# Nanobody edits against a Bacteroidota PIN domain nuclease

The target is a PIN domain nuclease from Bacteroidota, with this sequence: MEIICLDTSVLVEYYRSKDKSKSFWFALSMKYQFNIPAVVKYEILRGDKKKDKFWINIFEYISILPFDTECAEIASEIYQLLKGKNQLVGSDDIMIAATAKKNKLKIATVNSEHFYRIEGIKIISPKDLNL

The starting nanobody (VHH), numbered sequentially along its chain, is: EVQLVESGGGLVQAGGSLRLSCAASGRTFSLLGMGWFRQAPGKERTFVARIFLIDGTTYYADSVKGRFTISRDNAKNTVYLQMNSLKPEDTAIYYCAATRSGFGVESYKYWGQGTQVTVSS

Predicted complex (target, then binder):
Amino acid sequence: MEIICLDTSVLVEYYRSKDKSKSFWFALSMKYQFNIPAVVKYEILRGDKKKDKFWINIFEYISILPFDTECAEIASEIYQLLKGKNQLVGSDDIMIAATAKKNKLKIATVNSEHFYRIEGIKIISPKDLNL
Amino acid sequence: EVQLVESGGGLVQAGGSLRLSCAASGRTFSLLGMGWFRQAPGKERTFVARIFLIDGTTYYADSVKGRFTISRDNAKNTVYLQMNSLKPEDTAIYYCAATRSGFGVESYKYWGQGTQVTVSS
Repeated sequence: MEIICLDTSVLVEYYRSKDKSKSFWFALSMKYQFNIPAVVKYEILRGDKKKDKFWINIFEYISILPFDTECAEIASEIYQLLKGKNQLVGSDDIMIAATAKKNKLKIATVNSEHFYRIEGIKIISPKDLNL
Repeated sequence: EVQLVESGGGLVQAGGSLRLSCAASGRTFSLLGMGWFRQAPGKERTFVARIFLIDGTTYYADSVKGRFTISRDNAKNTVYLQMNSLKPEDTAIYYCAATRSGFGVESYKYWGQGTQVTVSS
């Protein structure tokens, strides 16, 4: 079964969903296995003041992909290409994309507009699953 | 690694109830989910119910919704299937299964031996 990266937006959409069985992550779970980029963990934890057990469990049970020196090199290449096209996105999104690219994984996201300008990565959105 | 043992199967009259149990042992940390599947004689194994162990979220096959309930014991590595309003069509071998990484049938790497449920008319 194919392994993909989860973007922050996928996990947050699941967390906030009233009916989790209709969420994007739930639909993805029928087809894929998952890794979480370390930057996604950072983004979630910086907003998790109450230390919700849900997030503790997520990061215990799903493998975290480190942001290492090769990720930094790839992120710098992405930054330069986007800057040259006047198409910069947030630095967290660049680092998430670099992690996925280094590991040759697709990115699942509900915010495809954050990633589709980045060359050499593939995305999966709710539209790709007819959601 | 992970061993799953089902219990609670048996013979029951239509309209009756049974509660199946699945005890997990071994390296049970980091299990993402557990589920129940069933196989009628001469048929393919089909999904019945699953539970997401992180938050208790459940999902059911349409054929069992409203009649079956999957649950877990938070203090033990045990998952249950409460089966109410049983029909002869529910007759099958019921298998407990567990996964670490996804919920597609291919992701369930750990399977129990199965327990027989027979519903007489």

Every structure and binding outcome here comes from prediction, and nothing has been measured.

## The CDR3 loop

The first candidate, S107Y, is predicted to reduce affinity for the target. Neither it nor the starting design docks in a reliable orientation, so there are no contacts to explain why tyrosine fares worse in this part of CDR3. The starting design remains the incumbent, the best design so far.

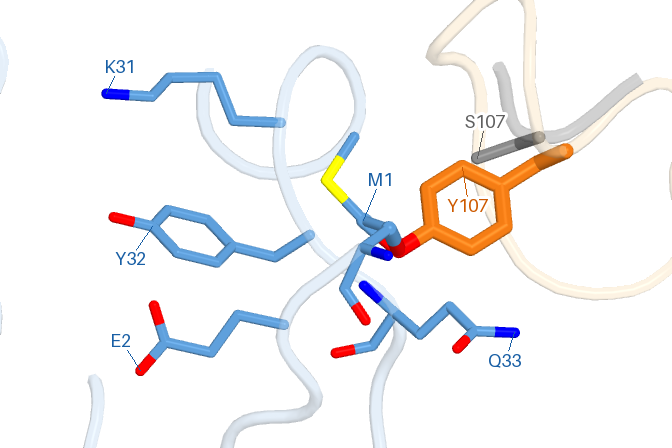
S107Y is shown with target Met1, Glu2, Lys31, Tyr32 and Gln33, the old side chain in gray, the new one in orange and target residues in blue. Dashes in these pictures mark polar contacts in a single prediction; the text follows the consensus of the predictions, so the two can differ.

Under S101N, predicted affinity moves upward. The binder now settles into a defined pose, in which Asn101 rests against target Gln33, hydrogen-bonds to it through its own backbone, and also bonds to the backbone of target Phe34. Both target residues lie in a strand. Asparagine reaches farther than serine and offers an amide donor and acceptor, which probably suits the strand's backbone. S101N is kept.

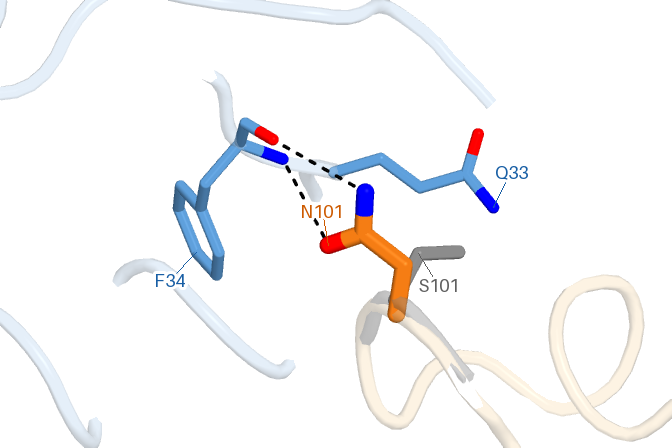
S101N is shown with target Gln33 and Phe34.

For G104K, the prediction is an improvement over the incumbent. Gly104 only grazes target Ser29 and Met30, whereas the long lysine side chain lies against target Met1. Elsewhere, binder Ser30 loses its packing on target Tyr61, and binder Arg50 its packing on target Met30. The new contact may outweigh those losses, and G104K is carried forward.

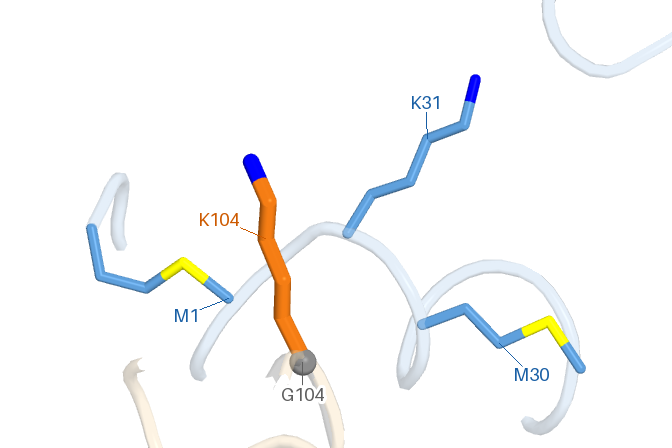
G104K is shown with target Met1, Met30 and Lys31.

With K104W, the predicted change in binding is a large decrease. The lysine's contact with target Met1 gives way to a complex with no dependable pose. A rigid indole may be too bulky for a site that accepts both glycine and flexible lysine. Lys104 stays.

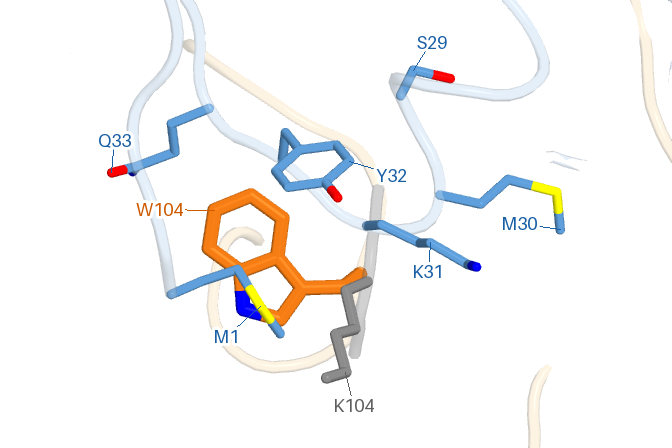
K104W is shown with target Met1 and Ser29 through Gln33.

The G102T+F103D candidate sharply reduces predicted affinity. In the incumbent, Gly102 skims target Ser29, Tyr32, Gln33 and Phe34, while Phe103 lies on target Ser29 and shares a backbone-to-backbone hydrogen bond with it. The candidate cannot be placed with confidence. Threonine could crowd the loop, and aspartate replaces a ring with a charge that is costly to bury, but either edit could be responsible. Both are dropped.

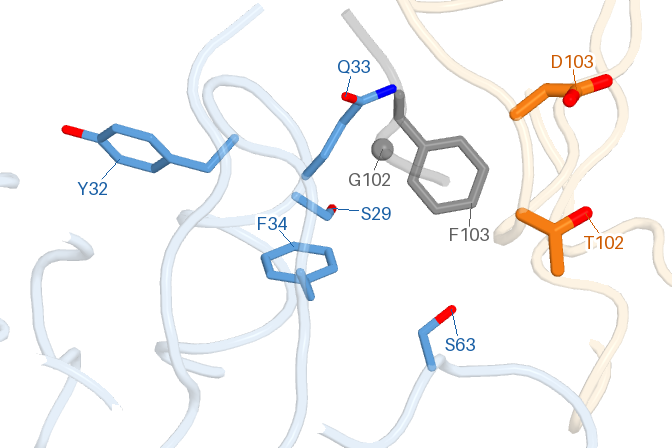
G102T+F103D is overlaid on the earlier design's pose, with target Ser29, Tyr32, Gln33, Phe34 and Ser63.

Under F103Y, modelled affinity falls steeply. The only addition is a hydroxyl, yet the pose that holds Phe103 against target Ser29 is no longer reliable. Tyrosine could in principle make the same backbone bond and packing, so the contacts do not explain a loss this large. Phe103 is retained.

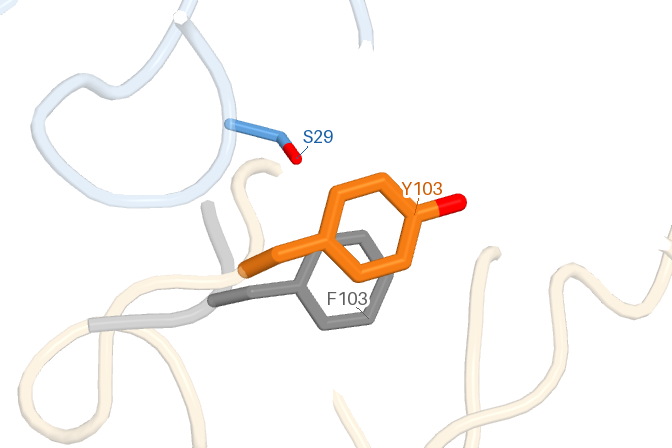
F103Y is shown with target Ser29.

## The CDR1 loop

For F29Y+S30V, the prediction is a large decline from the incumbent. Binder Phe29 only brushes target Glu60, and binder Ser30 brushes target Glu60 and Tyr61. After the edits, the docking is uncertain. Phe29 commonly supports the CDR1 fold in nanobodies, so a hydroxyl there might disturb the loop, as might a branched valine beside it. The effects cannot be separated, and neither edit is kept.

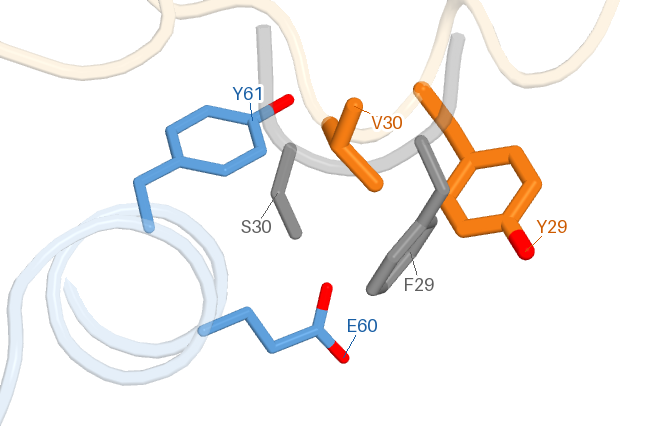
F29Y+S30V is shown with target Glu60 and Tyr61.

With L32F, the predicted change in binding is an increase. Leu32 makes only glancing contact with target Tyr61, but Phe32 packs against target Trp25, Phe34 and Ile62. The larger, flat ring appears to fill a hydrophobic patch that leucine leaves open. Binder Ser30 also regains its packing on target Tyr61, and binder Lys104 now leans on target Lys31. L32F joins the incumbent.

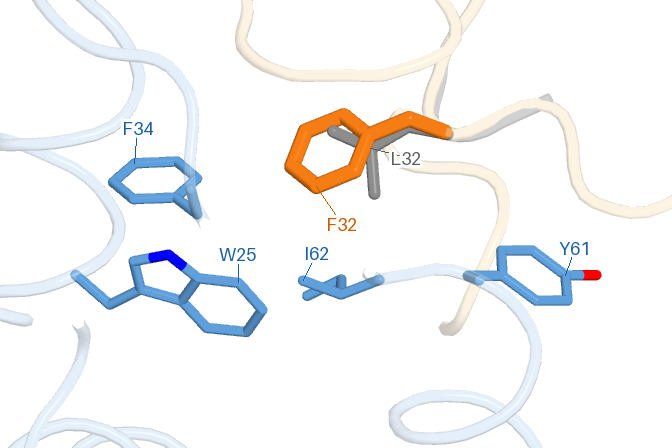
L32F is shown with target Trp25, Phe34, Tyr61 and Ile62.

## CDR2 and the neighbouring loops

The T57S+K104G candidate enhances predicted affinity. In CDR2, Ser57 keeps the hydrogen bond that Thr57 makes to target Tyr14, so the methyl group seems dispensable. In CDR3, the return to glycine trades packing on target Lys31 for a backbone-to-backbone hydrogen bond with target Ser29. Binder Ile54 also gains contact with target Ile62.

Glycine's flexibility may let the loop sit closer now that Phe32 is present, which would reconcile this result with the earlier gain from lysine. Neither edit is tested alone in this background, however, so the credit belongs to the pair. Both are carried forward.

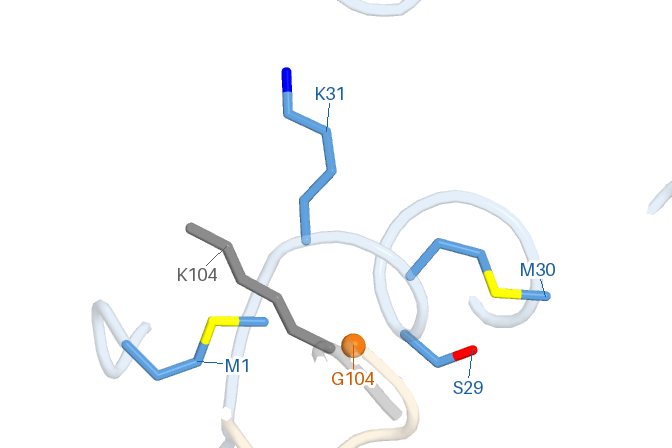
K104G is shown with target Met1, Ser29, Met30 and Lys31.

Under F52L+N101I, predicted affinity drops a long way. The incumbent's Phe52 packs against target Tyr14 and Trp25, and its Asn101 packs and hydrogen-bonds along target Gln33 and Phe34. The candidate has no trustworthy pose. Leucine gives up an aromatic face, and isoleucine has no side-chain group that can hydrogen-bond to the strand. Either loss could be enough, and the incumbent stands.

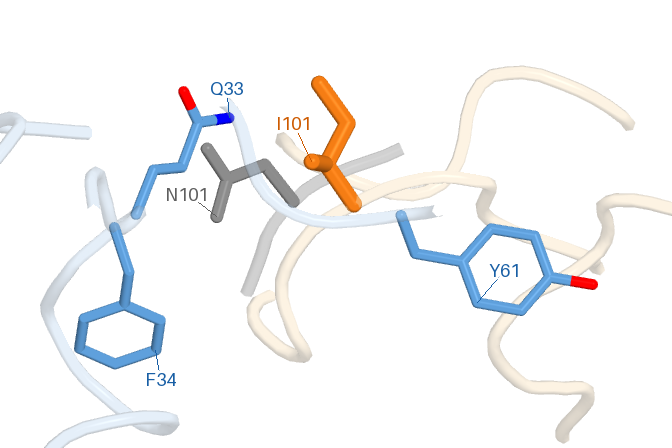
N101I is shown with target Gln33, Phe34 and Tyr61.

For I54Y, the prediction is a steep decline from the incumbent. Binder Ile54 nestles among target Phe54, Asn57, Ile58, Tyr61 and Ile62, and its backbone hydrogen-bonds to that asparagine. With tyrosine, no clear binding mode emerges. A long ring with a polar tip probably fits poorly into this mostly helical, largely hydrophobic niche. The edit is discarded.

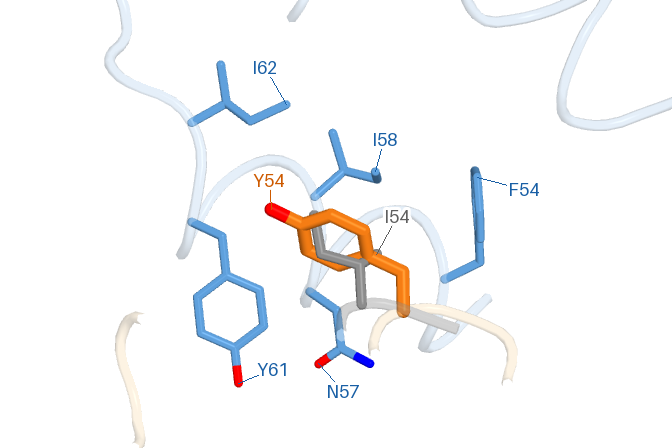
I54Y is shown with target Phe54, Asn57, Ile58, Tyr61 and Ile62.

With I54S, the predicted change in binding is a large decrease. The pose again becomes uncertain, and serine is presumably too small and polar to replace isoleucine's packing. Taken together, the tyrosine and serine results suggest that this niche wants a medium-sized nonpolar side chain. Ile54 stays.

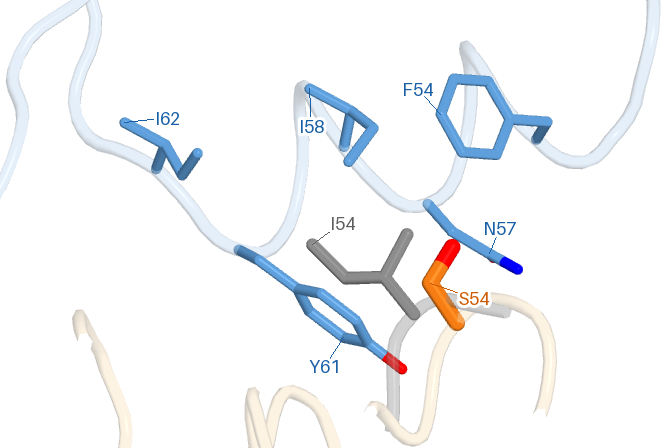
I54S is shown with target Phe54, Asn57, Ile58, Tyr61 and Ile62.

The S30Y+Y59D candidate reduces predicted affinity, though it keeps a defined pose. In CDR1, Ser30 hydrogen-bonds to the backbone of target Glu60 and packs on target Tyr61. Tyr30 packs on both but loses the bond. In CDR2, Tyr59 covers target Phe26 and Met30, whereas Asp59 reaches only Phe26.

New contacts appear elsewhere, with binder Arg50 and Phe103 against target Met30 and binder Ser57 against target Lys20. They apparently fail to make up for the lost bond, the charge beside a nonpolar surface, or both. The pair is not adopted.

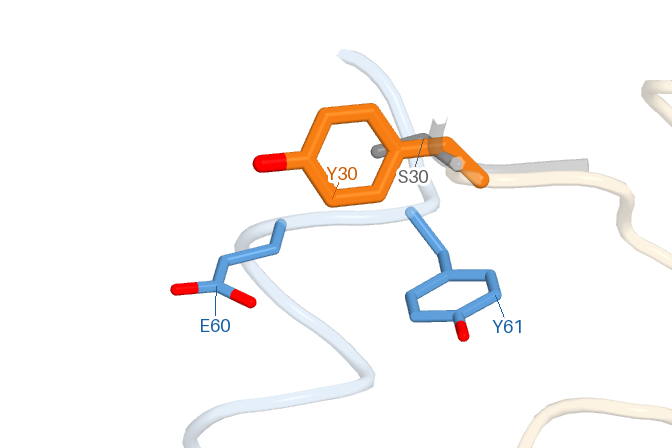
S30Y is shown with target Glu60 and Tyr61.

Under D55M, modelled affinity moves far downward. Binder Asp55 hydrogen-bonds to target Tyr14 and rests on target Phe54, while the methionine version has no reliable placement. Methionine could supply packing, but it is a poor substitute for a carboxylate as a partner for the tyrosine hydroxyl, which probably accounts for the loss. Asp55 is retained.

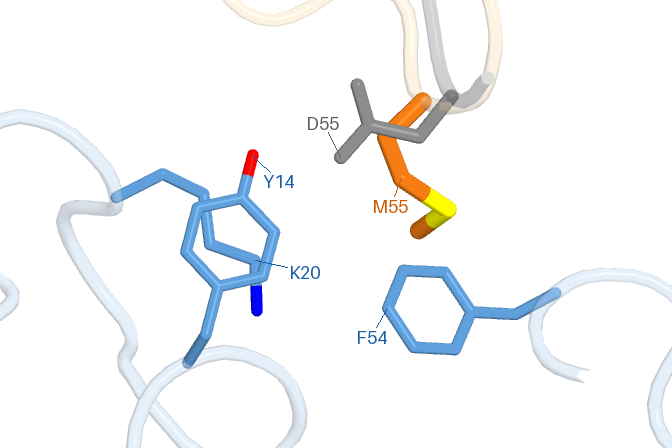
D55M is shown with target Tyr14, Lys20 and Phe54.

## CDR3 at the target helix

For F103I, the prediction is a large decline from the incumbent. The pose in which Phe103 packs and backbone-bonds against target Ser29 can no longer be assigned with confidence. Isoleucine is also nonpolar, so hydrophobicity alone seems insufficient. Since tyrosine fares badly too, the site may need the particular shape of an unsubstituted ring, although the contacts do not establish this. The incumbent is unchanged.

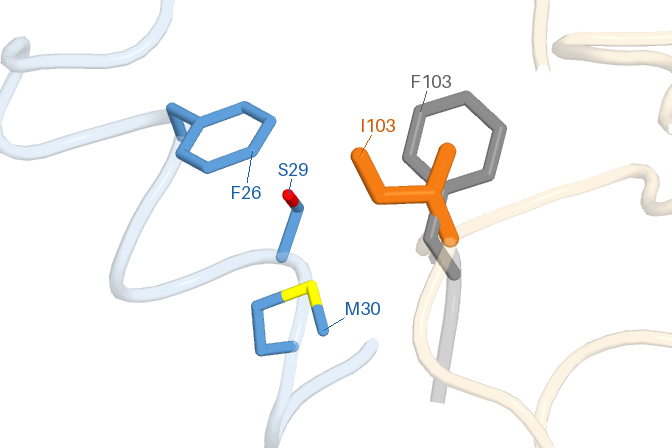
F103I is shown with target Phe26, Ser29 and Met30.

## What the target wants from a binder

The best design overall is the T57S+K104G candidate. It differs from the start by L32F+T57S+S101N, since position 104 has returned to glycine. It is predicted to bind far better than the starting design, with a confidently modelled interface.

Its sequence is: EVQLVESGGGLVQAGGSLRLSCAASGRTFSLFGMGWFRQAPGKERTFVARIFLIDGSTYYADSVKGRFTISRDNAKNTVYLQMNSLKPEDTAIYYCAATRNGFGVESYKYWGQGTQVTVSS

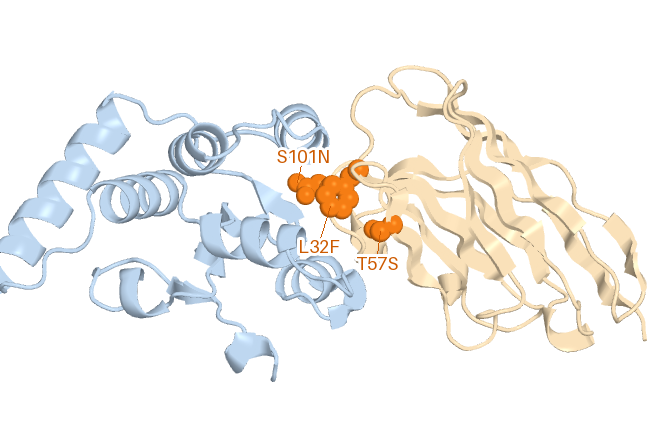
The final complex is shown with the target in pale blue, the binder in pale orange and the side chains that differ from the start as orange spheres.

The predictions favor closely fitting nonpolar side chains at the heart of the interface. Binder Phe32 covers target Trp25, Phe34 and Ile62, and binder Ile54 fills the niche running from target Phe54 to Ile62. Binder Phe52, against target Tyr14 and Trp25, and binder Tyr59, against target Phe26 and Met30, extend the aromatic packing, though each is changed only alongside another edit.

Around that packing, the predictions favor compact hydrogen-bonding residues. Binder Asp55 and Ser57 engage target Tyr14, binder Asn101 engages the strand at target Gln33 and Phe34, and binder Ser30 reaches the backbone of target Glu60. Binder Phe103 and Gly104 both bond to target Ser29 through the backbone, with glycine's advantage over lysine seen only together with T57S.

The predictions disfavor tryptophan at binder position 104, tyrosine or serine at 54, methionine at 55, tyrosine or isoleucine at 103, and tyrosine at 107. Extra bulk or hydrophobicity is no general remedy here, and is best reserved for places where a side chain falls short of a nonpolar patch, as Leu32 does.